Engineer: An arginine sits in a loop at one side of this site, on an aminoglycoside phosphotransferase from Burkholderiales. The binder is a 94-residue minibinder.

The target sequence is: MSITALPSPVAREIGTLVQALAARGLVPVHCEQSESFGNFEVGFVRGPLSFSVVRDRGQFHVDRVEREVLEPVGLWRSFSGVRSLELPLLAWVESHAAV

The starting binder is: SPLSPSQIKFYRKVAIAQLKYLIEEELGEPVEVEADEENPNEILVVRIGDKRVVLDFGGMLKALYGKKEKEAQAKLYKLLLKAAKEAVKKLKAQ

Predicted starting complex, target first:
Amino acid sequence: MSITALPSPVAREIGTLVQALAARGLVPVHCEQSESFGNFEVGFVRGPLSFSVVRDRGQFHVDRVEREVLEPVGLWRSFSGVRSLELPLLAWVESHAAV
Amino acid sequence: SPLSPSQIKFYRKVAIAQLKYLIEEELGEPVEVEADEENPNEILVVRIGDKRVVLDFGGMLKALYGKKEKEAQAKLYKLLLKAAKEAVKKLKAQ
């Protein structure tokens, strides 16, 4: 449940985001890497809130959450970098009550 | 509608991590939670040393059928809370 449990390539790409999510009670619960393009999915959970962060061919998006939830908060899109995903994702996470 | 293989895999990982957290909070000691090797979509096993408890994961997944992801995630969390309390009681009884 710590950043040290993530594969090194994944930690290099999103380690800062993982730490920021951990500060807000989100723990990584799984990591799945693809053989191609450096693709991966990392799942996160805090109580009833769960989602994943996906790297797909150099872009990042939030998955496992419906469009109707993500679109109003600016998360229904691909991001060219983890840093541009981070602010809206953290704001959305912070809008949820602690468990 | 039944869940896709991808949804089942995601929910299994969520369930394993949340059960570990919830049970450890209640017991005050580390536990292991893992899917059954032969029936990973049906059975989760909680262990402390020689003690073990079997949980009906297949039943939890069936309760999620037909729900949108937000509702399914909320339902799963409620089921995991119940399962964690049950597991703690059974582990203490051993």

What surrounds that arginine?

Analyst: It is the target's Arg64, followed in its loop by Val65 and Glu66. The site also includes strands carrying Val29, His30, Glu32, Val45, Ser50 and Phe51, and a loop with Gly47 and Pro48. The binder meets them with its first and third helices. Every structure and outcome here is computed, with nothing measured experimentally. Each mutant is compared with the parent, meaning the best design so far.

Engineer: What does Q73F do? The binder's Gln73, in helix 3, packs against the target's Ser50 and hydrogen-bonds to its side chain and to the backbones of Ser50 and Arg64.

Analyst: Predicted binding is sharply reduced, and the mutant cannot be placed reliably on the target. Phenylalanine is bulkier and has no amide, so it probably leaves those polar groups without a partner.

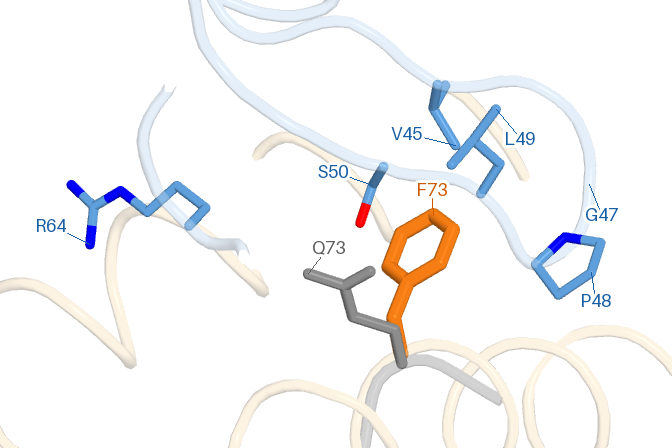
Q73F laid onto the parent's pose near the target's Ser50 and Arg64, with the old side chain gray, the new one orange and target residues blue. These views use one predicted model apiece and draw its polar contacts as dashes; the text counts only contacts that most of the models share.

Engineer: And F10Y? In binder helix 1, Phe10 lies against the target's His30, Ser50, Phe51 and Arg64.

Analyst: It ranks far lower, with no dependable pose. Tyrosine adds only a hydroxyl, which suggests that this spot has little room or little tolerance for polarity at the ring's tip.

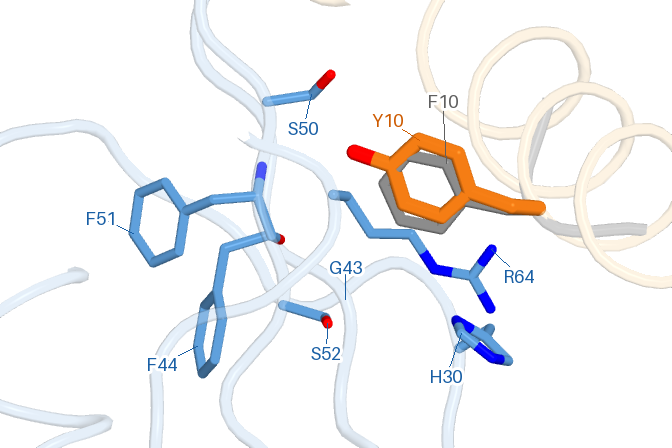
F10Y laid onto the parent's pose, near the target's His30, Ser50, Phe51 and Arg64.

Engineer: Further along that helix, Lys13 rests on the target's His30. How does K13M fare?

Analyst: Predicted binding is essentially unchanged, and the parent stays. Methionine rests on His30 too, so the lysine seems to contribute its hydrocarbon stem more than its charge.

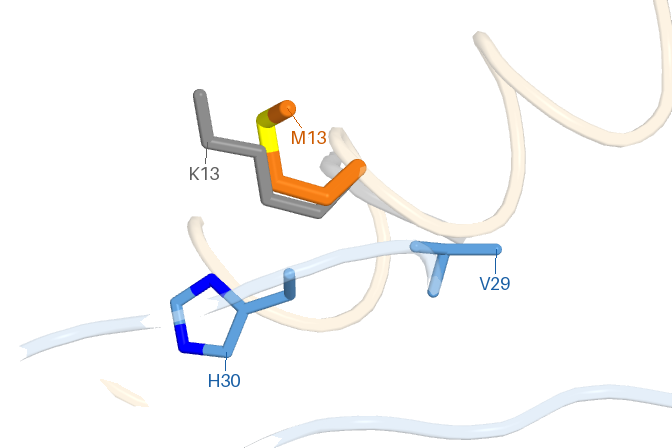
K13M beside the target's Val29 and His30.

Engineer: What about F10M, replacing the ring that touches His30, Ser50, Phe51 and Arg64?

Analyst: This mutant is far inferior by the score, and its placement is uncertain. Methionine is hydrophobic but flexible, and presumably cannot supply the same broad, flat face.

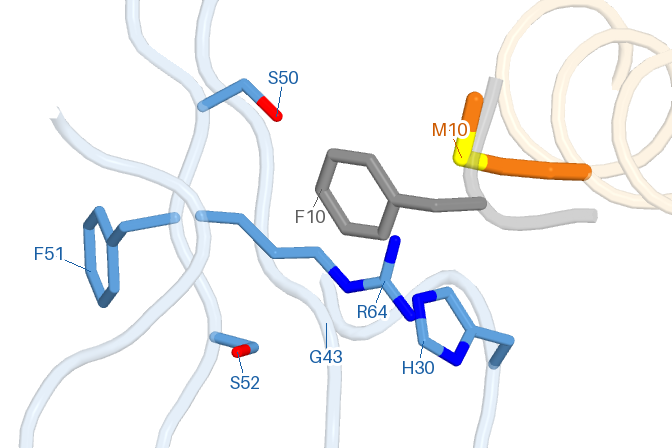
F10M among the target's His30, Ser50, Phe51 and Arg64.

Engineer: Suppose the lysine lying on His30 becomes tyrosine, K13Y?

Analyst: It outperforms the parent in silico and is carried forward. Tyr13 also lies on His30, and a ring may cover the imidazole better than the slender chains of lysine or methionine. Other contacts shift as well. The binder's Gln7 gains a hydrogen bond to Arg64, and its Glu69 gains packing on Val65 and a hydrogen bond to the Glu66 backbone. Its Lys70 loses a backbone hydrogen bond to Glu66. The gain may therefore not be entirely local.

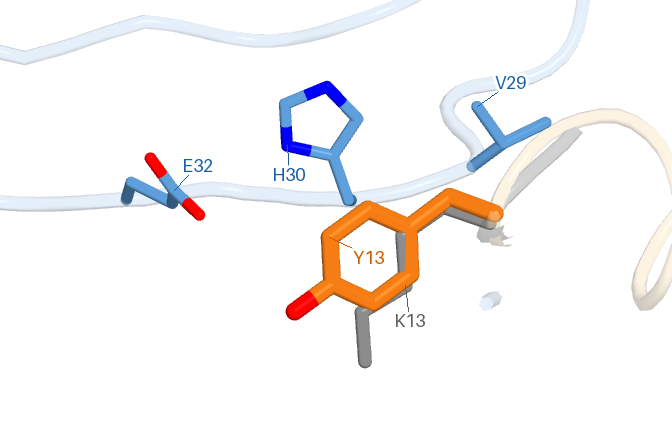
K13Y with the target's Val29, His30 and Glu32.

Engineer: Near the start of helix 1, Ser6 hydrogen-bonds to the target's Arg64. What happens with S6Y?

Analyst: Predicted affinity falls steeply, and no convincing complex emerges. Tyrosine keeps a hydroxyl but holds it much farther from the backbone, so it probably misses the arginine or crowds it.

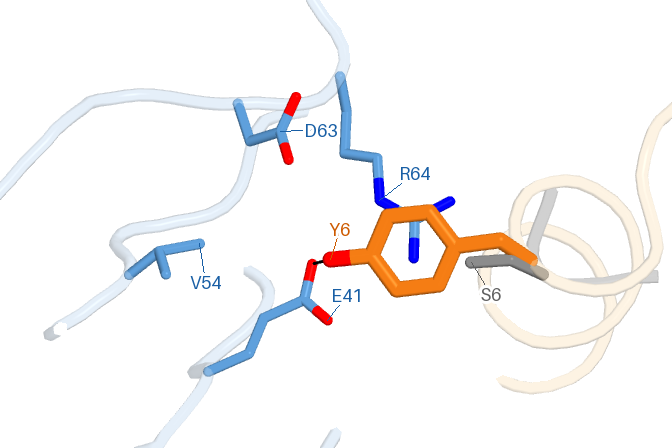
S6Y near the target's Asp63 and Arg64.

Engineer: In helix 3, Tyr77 covers the target's Gly47 and Pro48. How does Y77D compare?

Analyst: It underperforms badly in silico, without a trustworthy pose. Glycine and proline offer a surface that suits an aromatic face, and a short, charged aspartate is unlikely to cover it.

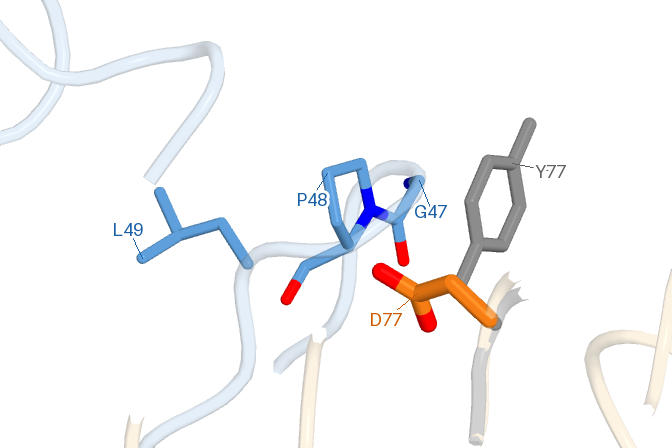
Y77D laid onto the parent's pose, by the target's Gly47 and Pro48.

Engineer: And Y77L, at that same contact with Gly47 and Pro48?

Analyst: It also ranks far lower, and the binder's position is unresolved. Hydrophobicity alone appears insufficient, since leucine lacks the ring's reach and flatness.

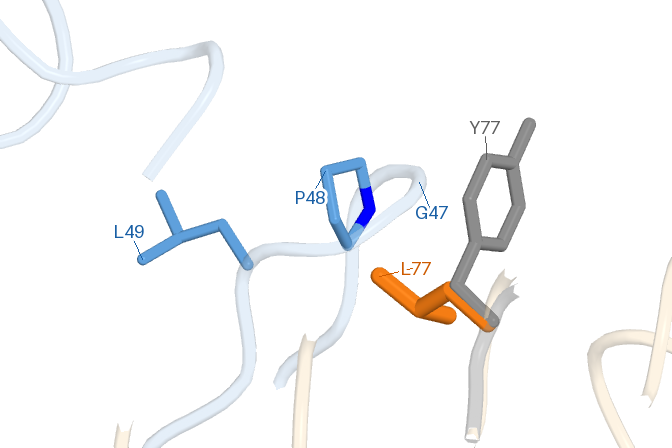
Y77L laid onto the parent's pose, next to the target's Gly47, Pro48 and Leu49.

Engineer: Lys9, in helix 1, packs against the target's Glu32 and forms a salt bridge with it. What does K9Y give?

Analyst: A large fall in predicted affinity. Tyr9 still packs on Glu32, but the salt bridge is gone, as are the contacts of Gln7 with Arg64 and of Glu69 with Val65. Losing the positive charge is the likeliest cause.

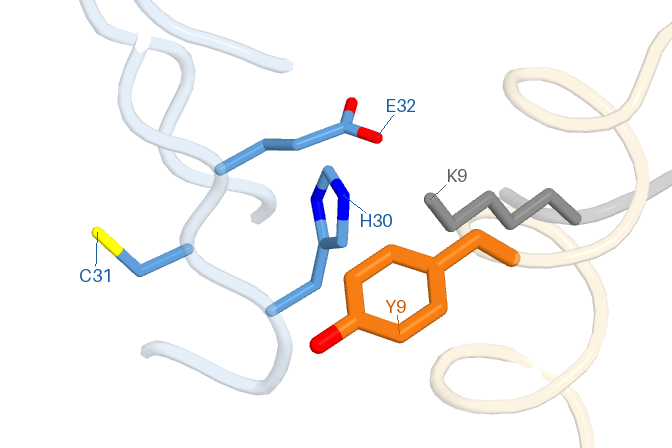
K9Y alongside the target's His30 and Glu32.

Engineer: What if Y77R replaces the tyrosine over Gly47 and Pro48?

Analyst: Predicted binding is greatly reduced, and the docking is unreliable. Arginine has length and a planar tip, but it is flexible and charged, which probably suits this uncharged loop poorly.

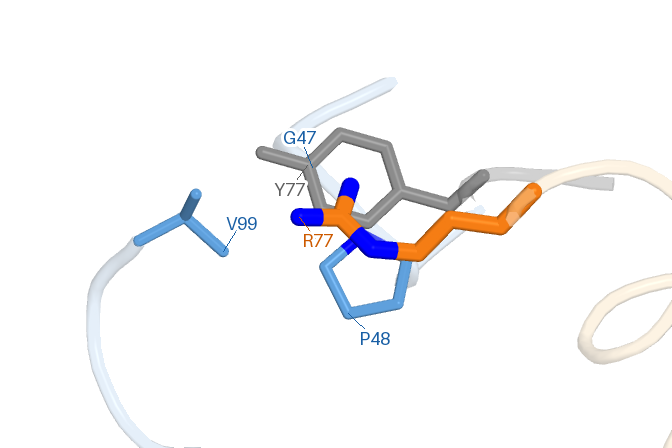
Y77R with the target's Gly47, Pro48 and Val99.

Engineer: And Y77N, facing the same two loop residues?

Analyst: It is far inferior by the score, again with no settled pose. Asparagine is neutral, so charge cannot be the whole explanation here. What all four substitutes lack is the aromatic ring.

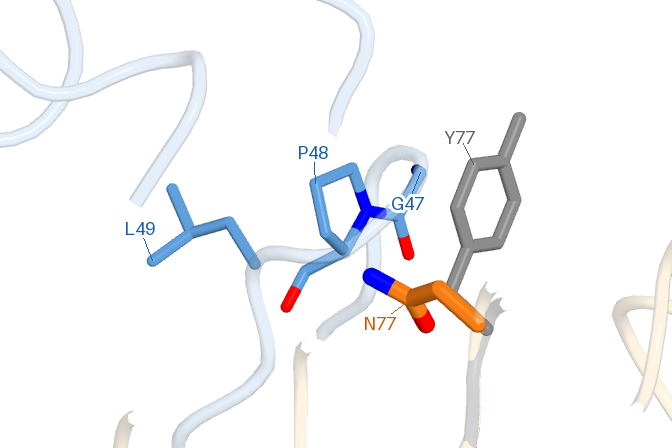
Y77N laid onto the parent's pose, close to the target's Gly47 and Pro48.

Engineer: Val14, in helix 1, only grazes the target's Val29, Val45 and Ser50. How does V14F do?

Analyst: The mutant ranks much lower and has no credible placement. Light contact need not mean spare room, and the phenyl ring may be too large to let the helix sit down.

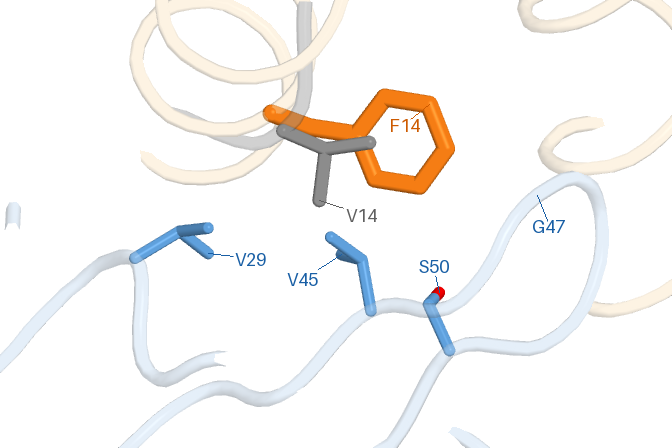
V14F among the target's Val29, Val45 and Ser50.

Engineer: Glu71, in helix 3, makes no lasting contact with the target. What follows from E71K?

Analyst: It ranks about level with the parent, which is kept. Lys71 makes no lasting contact either, which probably explains why reversing the charge matters so little.

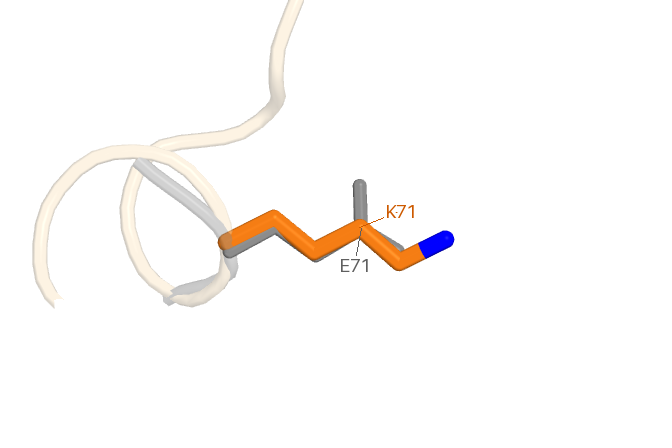
E71K, with no target residue close enough to be drawn.

Engineer: What about F10K? In the starting design, that phenylalanine meets His30, Ser50, Phe51 and Arg64.

Analyst: Predicted affinity falls. The binder adopts a different pose, in which Lys10 has no consistent target contact. A positive charge is probably unwelcome beside Arg64, and the ring's packing is lost. The drop is smaller than for tyrosine or methionine, but with the pose altered, that says little about fit at the original spot.

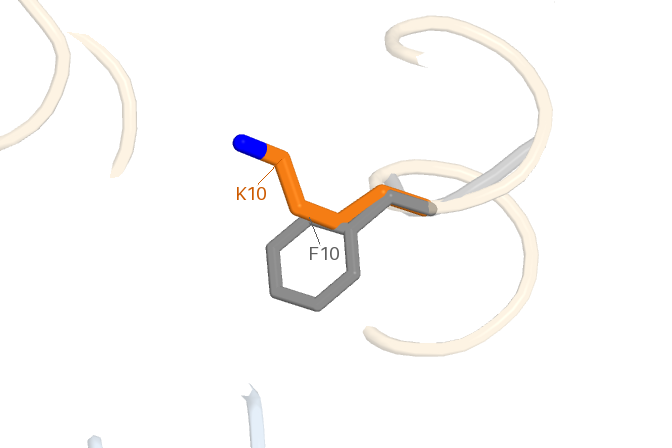
F10K with the old binder laid onto the new pose, and no target residue near enough to draw.

Engineer: And F10Q, in place of that same ring?

Analyst: It underperforms by a wide margin in silico. The pose changes here too, with Gln10 packing on the target's Val29 and hydrogen-bonding to its backbone. Taken together, the substitutions suggest that a flat, nonpolar ring holds the binder in position.

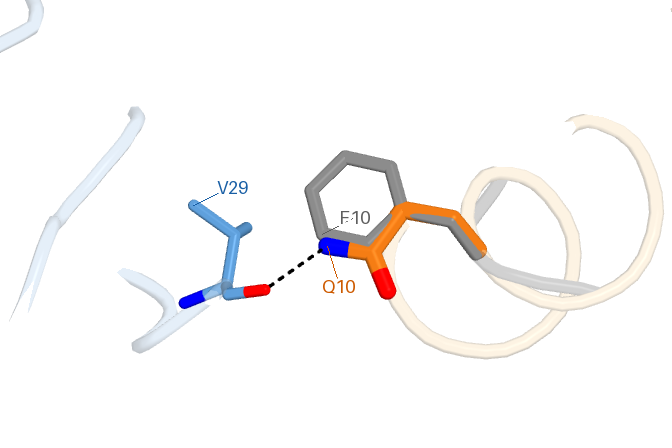
F10Q by the target's Val29, with the old binder laid onto the new pose.

Engineer: How does K9H fare, replacing the lysine that pairs with Glu32?

Analyst: Predicted binding is strongly reduced. His9 packs against and hydrogen-bonds to both His30 and Glu32, but makes no salt bridge. Elsewhere, Gln7 loses its bond to Arg64, Phe10 leaves His30, and Glu69 loses its bond to the Val65 backbone. Histidine is mostly neutral, so, as with tyrosine, local contacts apparently cannot replace the charge.

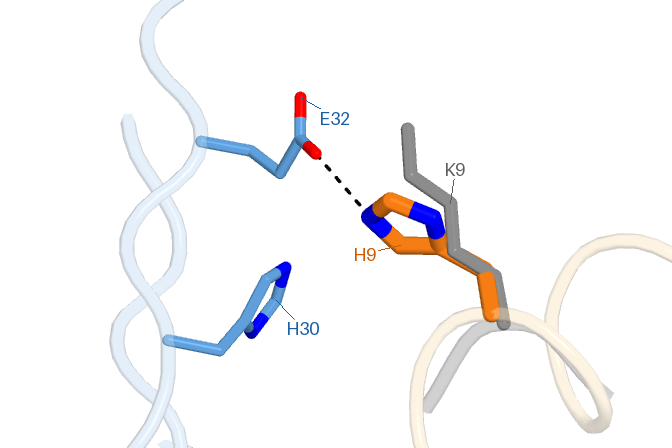
K9H with the target's His30 and Glu32.

Engineer: Gln18, in helix 1, packs on the target's Val45 and hydrogen-bonds to the backbone of Gly47. What does Q18N do?

Analyst: It is superior by the score and becomes the parent. Asn18 keeps the hydrogen bond and now packs on Gly47, while the binder's Val14 takes up packing on Val45. The shorter amide may let the helix settle closer. This mutant loses the same Gln7, Phe10 and Glu69 contacts as K9H, so those losses alone are unlikely to decide either outcome.

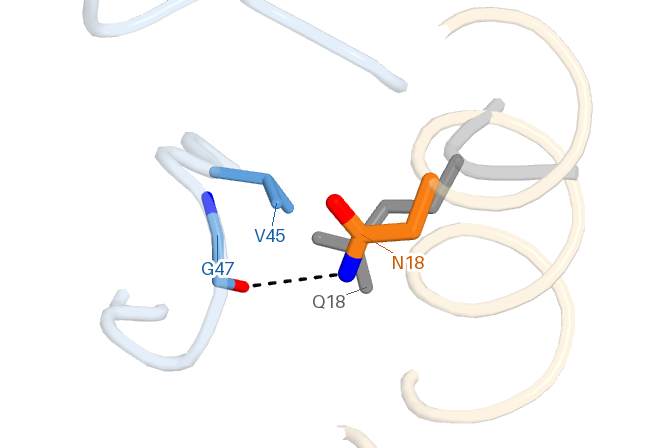
Q18N next to the target's Val45 and Gly47.

Engineer: Glu69, in helix 3, packs on the target's Arg64 and Glu66, and its backbone hydrogen-bonds to Glu66. What is the result of E69P?

Analyst: Predicted affinity rises greatly, and the change is kept. Pro69 packs along Arg64, Val65 and Glu66. The backbone hydrogen bond goes, as proline has no amide hydrogen to donate. But the change also removes a negative charge that lay close to Glu66 in the starting design, and the ring may stiffen the backbone. Less repulsion, better packing and rigidity could each contribute, and this one mutant cannot separate them.

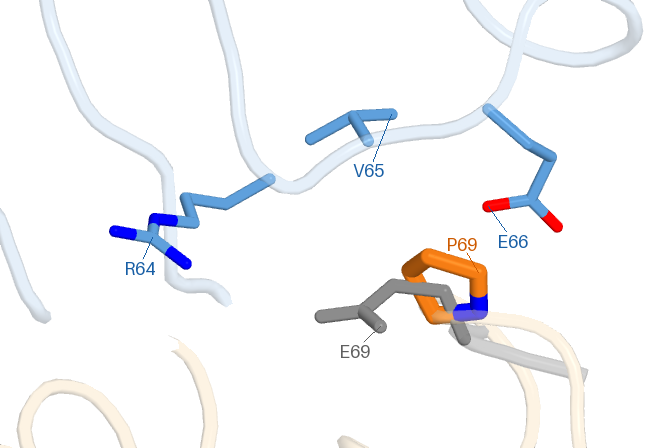
E69P against the target's Arg64, Val65 and Glu66.

Engineer: Which design comes out best overall?

Analyst: The one carrying K13Y+Q18N+E69P. It ranks far higher than the start, and its interface is predicted with confidence.

Its sequence is: SPLSPSQIKFYRYVAIANLKYLIEEELGEPVEVEADEENPNEILVVRIGDKRVVLDFGGMLKALYGKKPKEAQAKLYKLLLKAAKEAVKKLKAQ

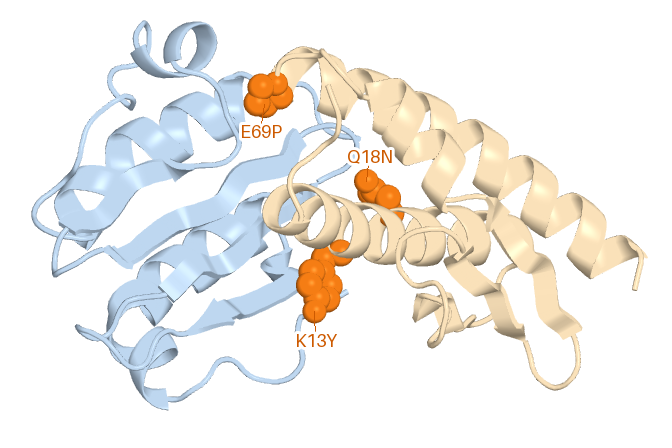
The final complex, with the target pale blue, the binder pale orange and the side chains that differ from the start as orange spheres.

Engineer: So what does this target want from a binder?

Analyst: On helix 1, the predictions favor phenylalanine at position 10, against the target's Ser50, Phe51 and Arg64, and tyrosine at 13, over Val29 and His30. They favor a small hydrogen-bonding side chain at 6 for Arg64 and a positive charge at 9 for Glu32. Compact residues suit the rest of that face, with valine at 14 on Val45 and asparagine at 18 on Gly47. Ala17 touches Val29, though no mutant tests it.

On helix 3, they favor proline at 69 along the Arg64 to Glu66 loop, glutamine at 73 bonding to Ser50, and tyrosine at 77 over Gly47 and Pro48. Lys70, also untested, bonds through its backbone to Glu66 and packs on the target's Val69. Position 71 accepts either charge.

The predictions argue against bulky rings at 6, 14 and 73, neutral replacements at 9, and probably an acid facing Glu66. They also disfavor giving up the ring at 10 or 77, and at 10 even an added hydroxyl is too much.